Sixteen trials on a helical minibinder against a bacterial glutathione S-transferase domain protein

The target is a glutathione S-transferase N-terminal domain-containing protein from Photobacterium leiognathi, and the chain used may be only one domain of it. The binder is a minibinder of three helices. Structures and outcomes alike are computed: each effect is read from a structure prediction model's view of the interface, and no experiment has tested any of them.

Target sequence: MSSPILYTLRQCPYAIRARLGLLLAEINFEQRDIDLRQKPTDMLAISNKGTVPLLVFENDDYIDESLEVMIWALNNNDPHDLLLSQKPHYFPEMLSLIARNDYKYITALEHYKADTRYHNPEAPVYRKLCESFLFDLENRLSQHKYLMADQLSLADYAILPFIRQFSPC

Starting design: QDDDEVKSSFELIERLLERFFQRIADENEITREVLRELLEEWLEGVDNGPDPDDDEESEFLRVLYAELYRQIFQ

Computed backbone of the complex, before any changes:
């Protein structure tokens, strides 16, 4: 049986998240780095969105959302118990924290970078929105070794590629 | 005034990154290598795109990311 193919881009945090999930789940896969200016025709033939990450299976089924790749991989094999199977109340909490990263923190960060670059007076508003999330992460790390508990979890690896502040674009 | 708030933001991100990256880098080689890739890309991004009006923020980030790289990988 051929391994699934991950279409990926080295600097894309969503693609890094998917790759981390596959690697930590010990899933065999073929990595295909793409060029955004010349996306592979076989990728575009399968994917409606045409984005990375894209995990494609032998039967041309695919997963095109990075968190879904992680969860699929860990449901197949979770040797490090990143899903925290003995503490099932953590799973909705992990998803909530990841959603805050993906939809609130990243949105605020992109606004902050743009506002700082163009000297927009709203920059402090978005900085404070970013800080609210980052403070919660720092507070969690003061209470336990990792974001959810004293054990590594899905939340740690889903957020790791996105923890940056004031990065140039 | 805003300068004091910005310095507090940098102190927050510095503590968070040091604590989180050092803890998670010690757990396995897969994570260490991905973290290396992230830090190297962030250092390259700071060097390649400084805004002259943001020179002090760019310098802080460059020093912070370089120090984290040294502490974890050197």
């Amino acid at each position: 049986m051929s391994s699934p193919i991950l279409y990926t881009l080295r600097q894309c945090p969503y693609a890094i998240r998917a790759r981390l999930g596959l690697l930590l789940a010990e899933i065999n896969f073929e990595q295909r780095d793409i060029d955004l200016r010349q996306k592979p025709t076989d990728m575009l033939a399968i994917s409606n969105k045409g984005t990375v990450p894209l995990l494609v299976f032998e039967n041309d089924d695919y997963i095109d959302e990075s968190l879904e790749v992680m969860i699929w991989a860990l449901n197949n094999n979770d040797p490090h118990d990143l899903l925290l199977s003995q503490k099932p109340h953590y799973f909705p909490e992990m998803l909530s924290l990841i959603a805050r990263n993906d939809y609130k923190y990243i949105t605020a960060l992109e606004h902050y970078k743009a506002d700082t670059r163009y000297h927009n007076p709203e920059a402090p508003v978005y900085r404070k929105l970013c800080e609210s999330f980052l403070f919660d992460l720092e507070n969690r790390l003061s209470q336990h070794k990792y974001l959810m508990a004293d054990q590594l979890s899905l939340a740690d690896y889903a957020i790791l590629p996105f923890i940056r502040q004031f990065s140039p674009c | 005034q805003d300068d004091d708030e910005v310095k507090s933001s940098f102190e927050l991100i510095e503590r968070l990154l040091e604590r989180f990256f050092q803890r998670i880098a010690d757990e396995n080689e897969i994570t260490r290598e991905v973290l290396r890739e992230l830090l190297e890309e962030w250092l390259e991004g700071v060097d390649n795109g400084p805004d002259p009006d943001d020179d002090e923020e760019s310098e802080f980030l460059r020093v912070l990311y370089a120090e984290l790289y040294r502490q974890i990988f050197q």

Helix 1 of the binder supplies most of the starting interface. Its apolar residues L12, I13, L16, L17, F20, F21 and I24 lie against a largely greasy surface that includes the target's L134, L137, L141, L160 and I163. Charged pairs surround this core: the binder's E5 with the target's R127, R15 with E138, and E27 with K145. On helix 2, I30 and V34 meet the target's L23, L24 and L20, while E37 and E41 face the arginines R19 and R10, and W42 rests on I163 and R164. Helix 3 adds L61 and Y65 near Q165. Each trial starts from the working design, the best found so far, and its outcome belongs to the whole set of replacements.

Trial 1 combines I30F and V46E, both on helix 2. This variant is predicted to bind the target less tightly than the working design, which is kept. I30 touches the target's L23 and L24; F30 keeps L24, loses L23 and reaches E26 and H80. V46 sits at the edge, and E46 does little there. The binder's pose also shifts, and T31 loses its hydrogen bond to the target's Y157. The bulkier phenylalanine may fit less well where isoleucine sat.

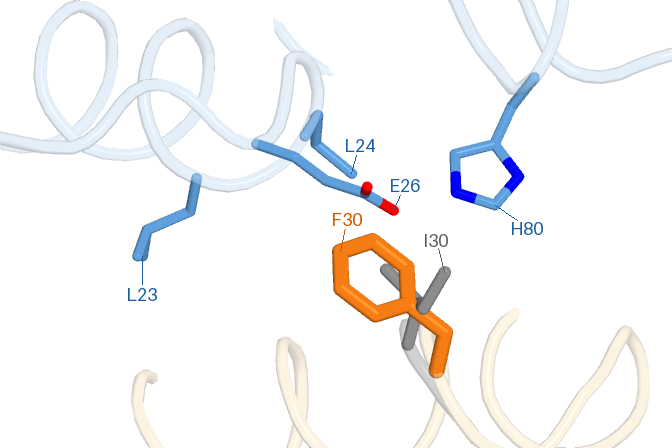
I30F, with the old side chain gray, the new one orange and the target's L23, L24, E26 and H80 blue; the old binder is laid onto the new pose. Throughout, dashed lines are the polar contacts of just the one model drawn; the description keeps to bonds found in a majority of the models.

Trial 2 brings F20A on helix 1 and E37W on helix 2. From what the model says, the pair likely diminishes binding by a large margin, and the working design stands. F20 lies among the target's L141, L147, D156, L160 and I163, whereas A20 has no steady contact. E37 gives up its salt bridge with the target's R19, and W37 rests on R19 and I16 instead. Lost apolar contact and lost charge pairing are both plausible causes, and the trial cannot separate them.

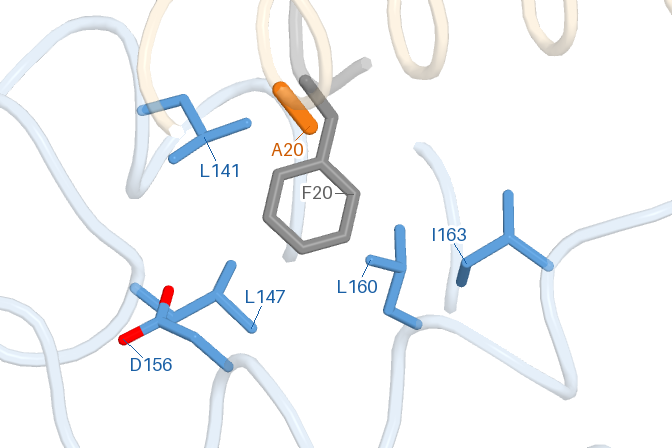
F20A beside the target's L141, L147, D156, L160 and I163.

Trial 3 makes N28I, in the loop after helix 1, and D51E, in the next loop. The two are expected to leave binding about as it is, and they are not carried forward. N28 hydrogen-bonds to the target's Y157; I28 gives that up and lies against L24, H80 and L152. Residue 51 matters little to the interface in either form. The new apolar contact may roughly repay the lost hydrogen bond.

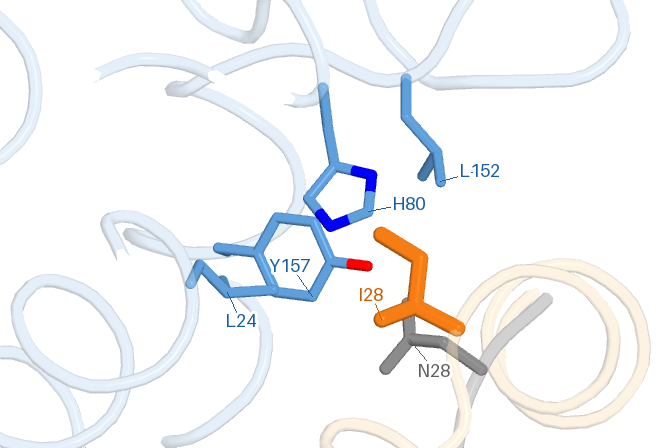
N28I beside the target's L24, H80, L152 and Y157.

Trial 4 replaces four residues: L16H and F20L on helix 1, V34T and V46D on helix 2. With this set, predicted binding comes out far weaker than for the working design, which remains in place. The model does not settle on a placement for the variant, so its new contacts cannot be read. In the working design L16 sits against the target's L134, L137, E138 and I163. A polar histidine is a poor match for such a greasy site, which may contribute.

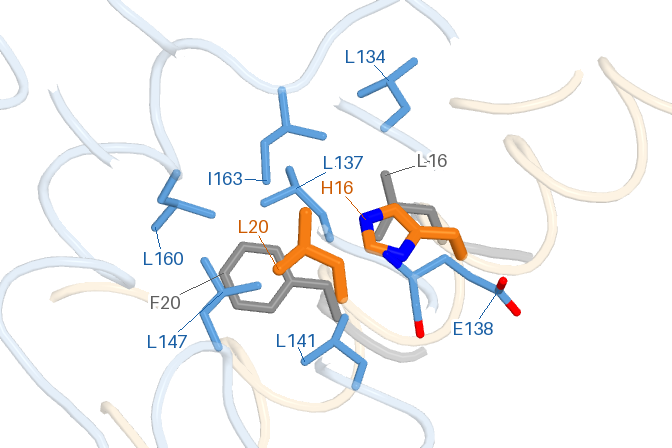
L16H and F20L, with the variant laid onto the earlier design's pose, near the target's L134, L137, E138, L141, L147, L160 and I163.

Trial 5 tests F20I and I24V on helix 1, I30N on helix 2 and E57K on helix 3. The variant is predicted to bind less tightly than the working design, so none of the four is kept. I20 holds most of the old contacts but loses the target's D156. V24 keeps Y157 and loses L152 and L160, and N30 keeps L23 but not L24. K57 gains hydrogen bonds to S167 and to the backbone of P168. Those gains may not repay the thinner apolar contact elsewhere.

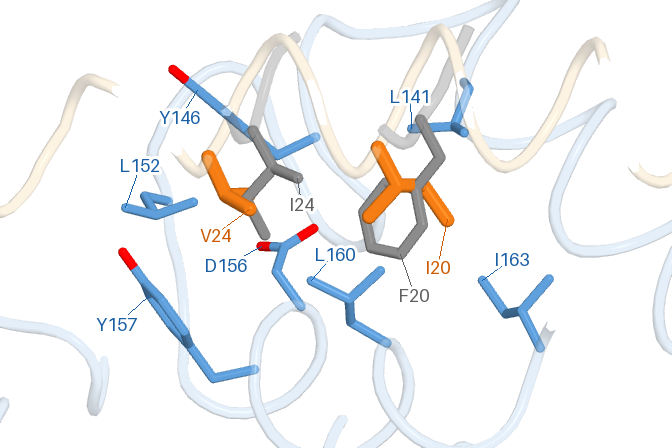
F20I and I24V beside the target's L141, Y146, L152, D156, Y157, L160 and I163.

Trial 6 introduces E41K on helix 2, D53E in the following loop, and L61Q and Y65L on helix 3. From what the model says, the set likely diminishes binding greatly, and the working design is unchanged. E41 forms a salt bridge with the target's R10; K41 still touches R10 but brings a like charge close to R19. Q61 trades contact with Q165 and F166 for a hydrogen bond to the backbone of R164, and L65 loses the tyrosine's hydrogen bond. Residue 53 makes no steady contact, before or after. Charge repulsion at position 41 is a likely contributor.

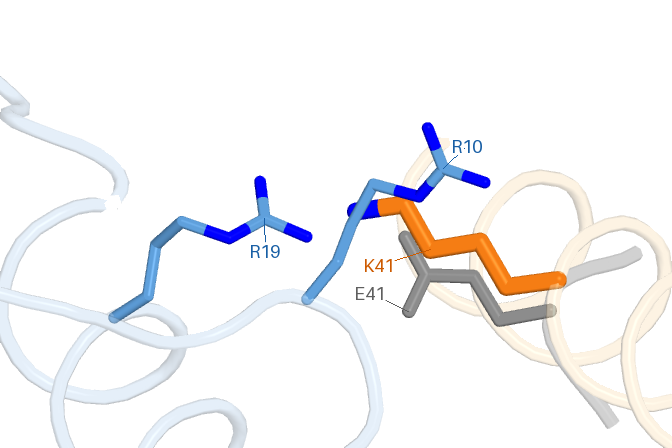
E41K beside the target's R10 and R19, with the old binder laid onto the new pose.

Trial 7 pairs R19M on helix 1 with V34N on helix 2. These replacements are expected to weaken binding severely, and neither is adopted. The binder's R19 lies along the target's L141, and V34 meets L20. The variant's placement is too uncertain for its contacts to be trusted. Asparagine's polar side chain may suit the apolar neighborhood of L20 poorly, though R19M could also be responsible.

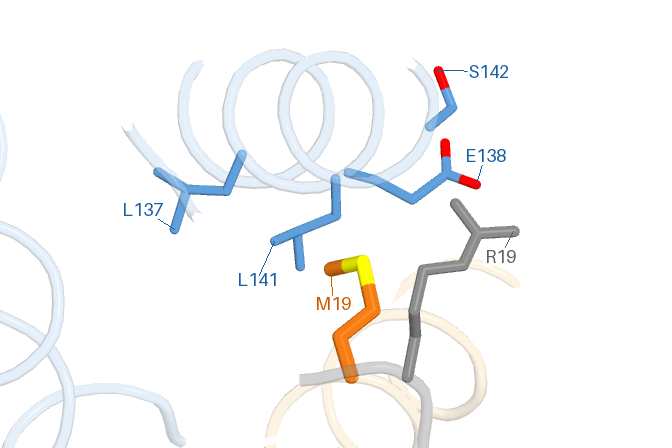
R19M, with the variant laid onto the earlier design's pose, near the target's L137, E138, L141 and S142.

Trial 8 makes L16N on helix 1 and D51E in the loop after helix 2. With these, predicted binding comes out far weaker than for the working design, which again stays. L16 is surrounded by the target's L134, L137, E138 and I163, and the model finds no reliable placement once it becomes asparagine. Putting a polar amide in place of a greasy side chain is the probable difficulty, since residue 51 has only a marginal role.

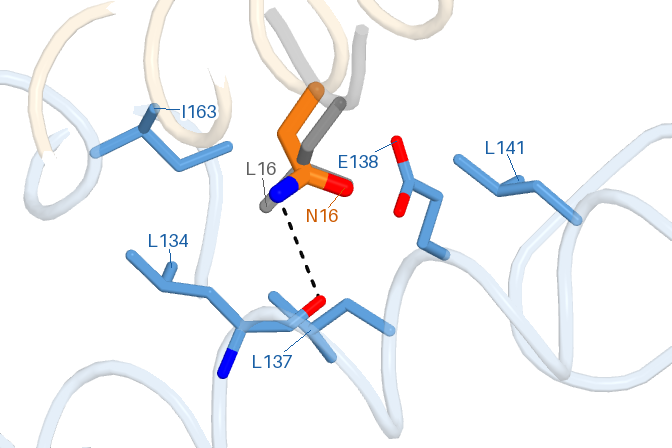
L16N near the target's L134, L137, E138, L141 and I163.

Trial 9 alters L12K, I13G and I24Y on helix 1 and L61N on helix 3. The variant is predicted to bind about as tightly as the working design, and is not carried forward. K12, G13 and N61 keep only marginal contact where their predecessors lay against the target's L134, Q165 and their neighbors. Y24 loses Y157 but gains Y146 and D156, including a hydrogen bond to D156. That larger, partly polar ring may offset the losses.

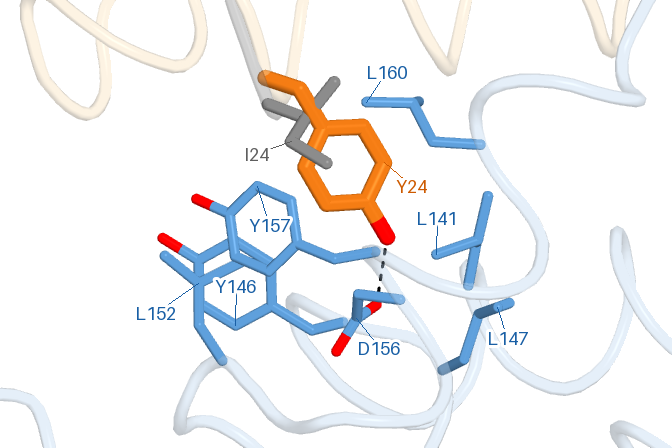
I24Y beside the target's L141, Y146, L147, L152, D156, Y157 and L160.

Trial 10 joins L12R on helix 1 to D54G in the loop before helix 3. From what the model says, the pair likely diminishes binding, and the working design is retained. L12 touches the target's E131, L134, F135 and E138; R12 keeps F135 and E138 and forms a salt bridge with E138. The binder's R15, however, loses its own salt bridge with that residue. The new charge may therefore replace an existing pairing rather than add one. Residue 54 makes no steady contact in either form.

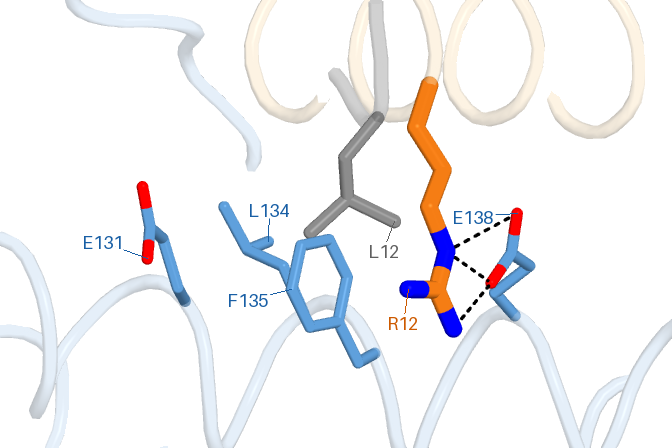
L12R beside the target's E131, L134, F135 and E138.

Trial 11 combines S9M and F20W on helix 1, N28G in the adjoining loop and G45Q on helix 2. The set is expected to weaken binding, and the working design does not change. W20 keeps F20's contacts, adds the target's I159 and hydrogen-bonds to D156, while Q45 hydrogen-bonds to R164. Against this, M9 loses the serine's hydrogen bond to E131, and G28 loses the asparagine's bond to Y157. Those lost polar contacts may outweigh the gains.

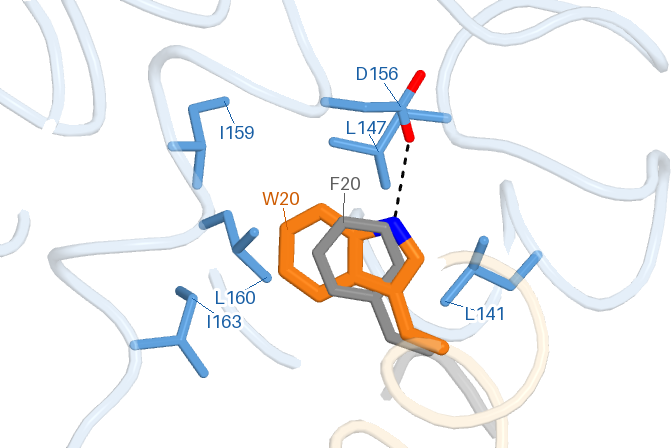
F20W beside the target's L141, L147, D156, I159, L160 and I163.

Trial 12 makes T31H and V34A, both on helix 2. With them, predicted binding comes out stronger than for the working design, so both are carried forward. H31 retains the threonine's contact and hydrogen bond with the target's Y157 and also reaches L152. A34 leaves L20 and lies against L24 and Y157. The larger ring at position 31 may add contact without giving up the hydrogen bond, although the two replacements are not separated.

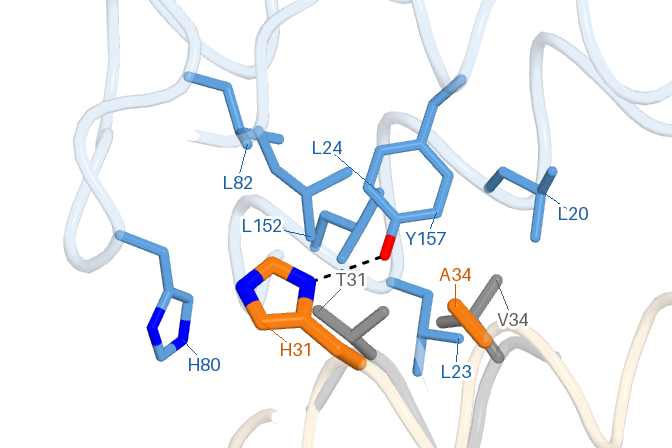
T31H and V34A, with the old binder laid onto the new pose, near the target's L20, L23, L24, H80, L82, L152 and Y157.

Trial 13, built on H31 and A34, adds I13R, L17E and I24T on helix 1 and L38M on helix 2. The variant is predicted to bind far less tightly than the working design, which is kept. R13 still touches the target's L134 and F166 and hydrogen-bonds to the F166 backbone. E17 turns from I163 to R164, T24 exchanges L152 for Y146, and M38 exchanges P161 for L20. Charged and polar groups in a mostly apolar stretch of helix 1 probably cost more than their new contacts return.

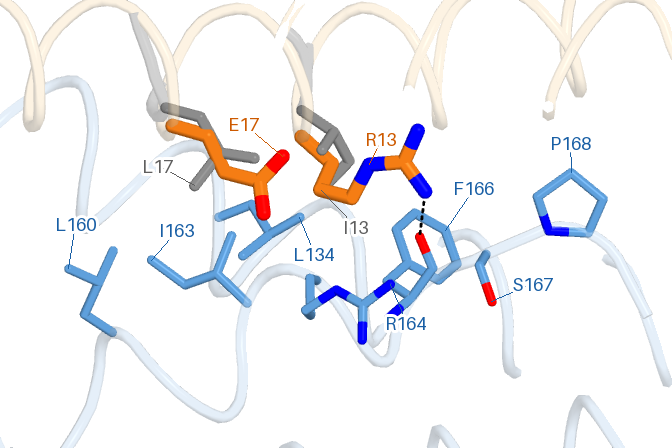
I13R and L17E near the target's L134, L160, I163, R164, F166, S167 and P168.

Trial 14 replaces F20A on helix 1 and L38V, E41T and E44D on helix 2. From what the model says, this set likely has little effect on binding, and it is not adopted. A20 loses its steady contacts, and V38 exchanges the target's L160 and P161 for L20. T41 keeps a hydrogen bond to R10 but no salt bridge, and D44 loses its salt bridge with R10. The contacts do not explain why such losses should cost so little.

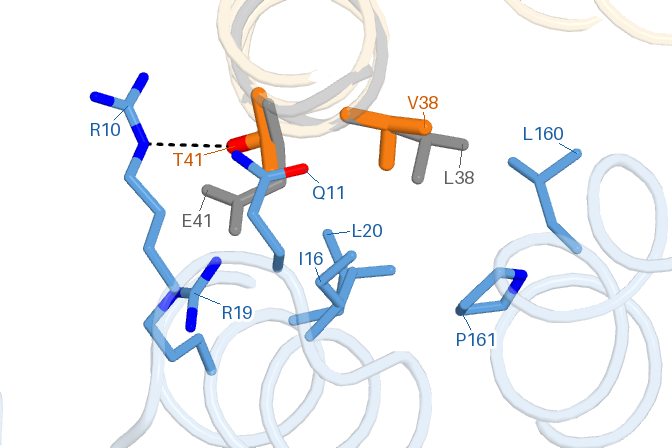
E41T and L38V near the target's R10, Q11, I16, R19, L20, L160 and P161.

Trial 15 tests H31F and W42Q on helix 2 with E57Y and L61N on helix 3. The four are expected to weaken binding, and the working design remains. F31 adds the target's L24, H80 and L82 but loses the hydrogen bond to Y157. Q42 has only slight contact where W42 lay against P161 and R164. Y57 gains K113, F166 and a hydrogen bond to T116, and N61 hydrogen-bonds to the Q165 backbone. Loss of the broad tryptophan surface is one likely cause.

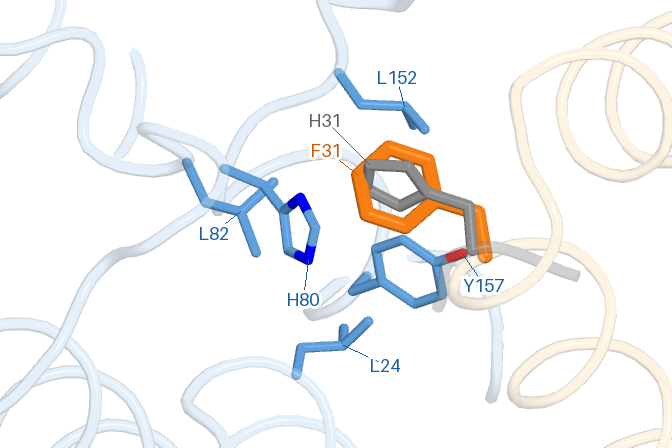
H31F beside the target's L24, H80, L82, L152 and Y157.

Trial 16 brings F20W on helix 1, N28G in the loop, G45Q on helix 2 and S58H on helix 3. With this set, predicted binding comes out stronger than for the working design, and all four are carried forward. W20 loses the target's I163 but gains I159 and a hydrogen bond to D156. Q45 lies on Q11 and hydrogen-bonds to R164. N28 had only slight contact in this background, so glycine gives up little, and residue 58 touches nothing steadily. The larger aromatic at position 20, with its added polar contact, may help, but no trial isolates it.

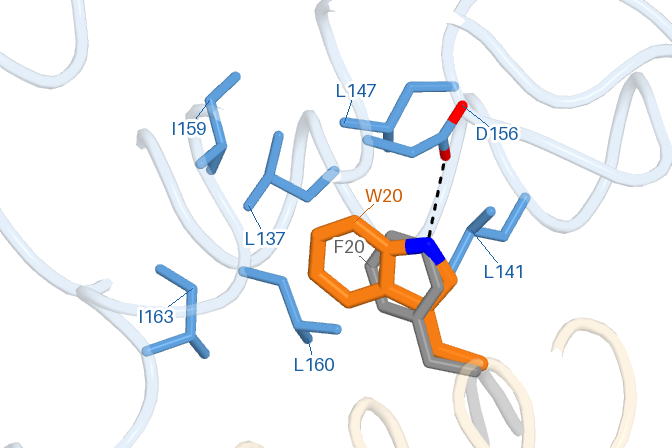
F20W beside the target's L137, L141, L147, D156, I159, L160 and I163.

The design from trial 16 is the overall best, and its predicted binding is far stronger than that of the starting design. It carries F20W, N28G, T31H, V34A, G45Q and S58H.

Final design: QDDDEVKSSFELIERLLERWFQRIADEGEIHREALRELLEEWLEQVDNGPDPDDDEEHEFLRVLYAELYRQIFQ

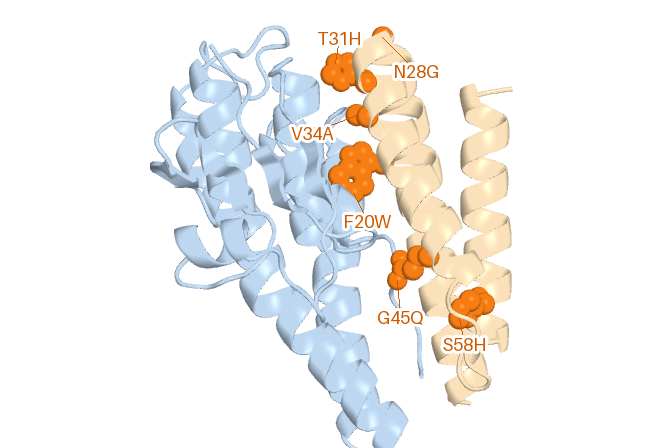
The whole final complex, with the target pale blue, the binder pale orange and the side chains that differ from the start shown as orange spheres.

Taken together, the predictions favor a binder whose first helix presents a continuous apolar face to this target. Position 16 should stay greasy: both polar replacements there belong to sets with greatly weakened predicted binding. Position 17 also looks best apolar, on the evidence of one mixed trial. Position 20 favors a large aromatic, with tryptophan in the best design, but its record is mixed, since alanine appears in both a much weaker set and a level one. Position 24 suits an apolar or aromatic side chain. Positions 12 and 13 are less clear, because losing their apolar contact is tolerated in one combination.

On helix 2, the predictions favor isoleucine at 30, a side chain at 31 that can both touch and hydrogen-bond to the target's Y157, a small apolar residue at 34 and tryptophan at 42. Acidic residues at 37, 41 and 44 suit the target's R10 and R19. Position 41 may tolerate a neutral residue, but a positive one is best avoided. At the edges, the binder's E5, R15 and E27 complement the target's R127, E138 and K145. The main things to avoid are polar groups facing the target's leucine-rich surface, like charges near its arginines, and new contacts bought by giving up established ones. Because most replacements were tried in groups, these remain predicted preferences rather than proven rules.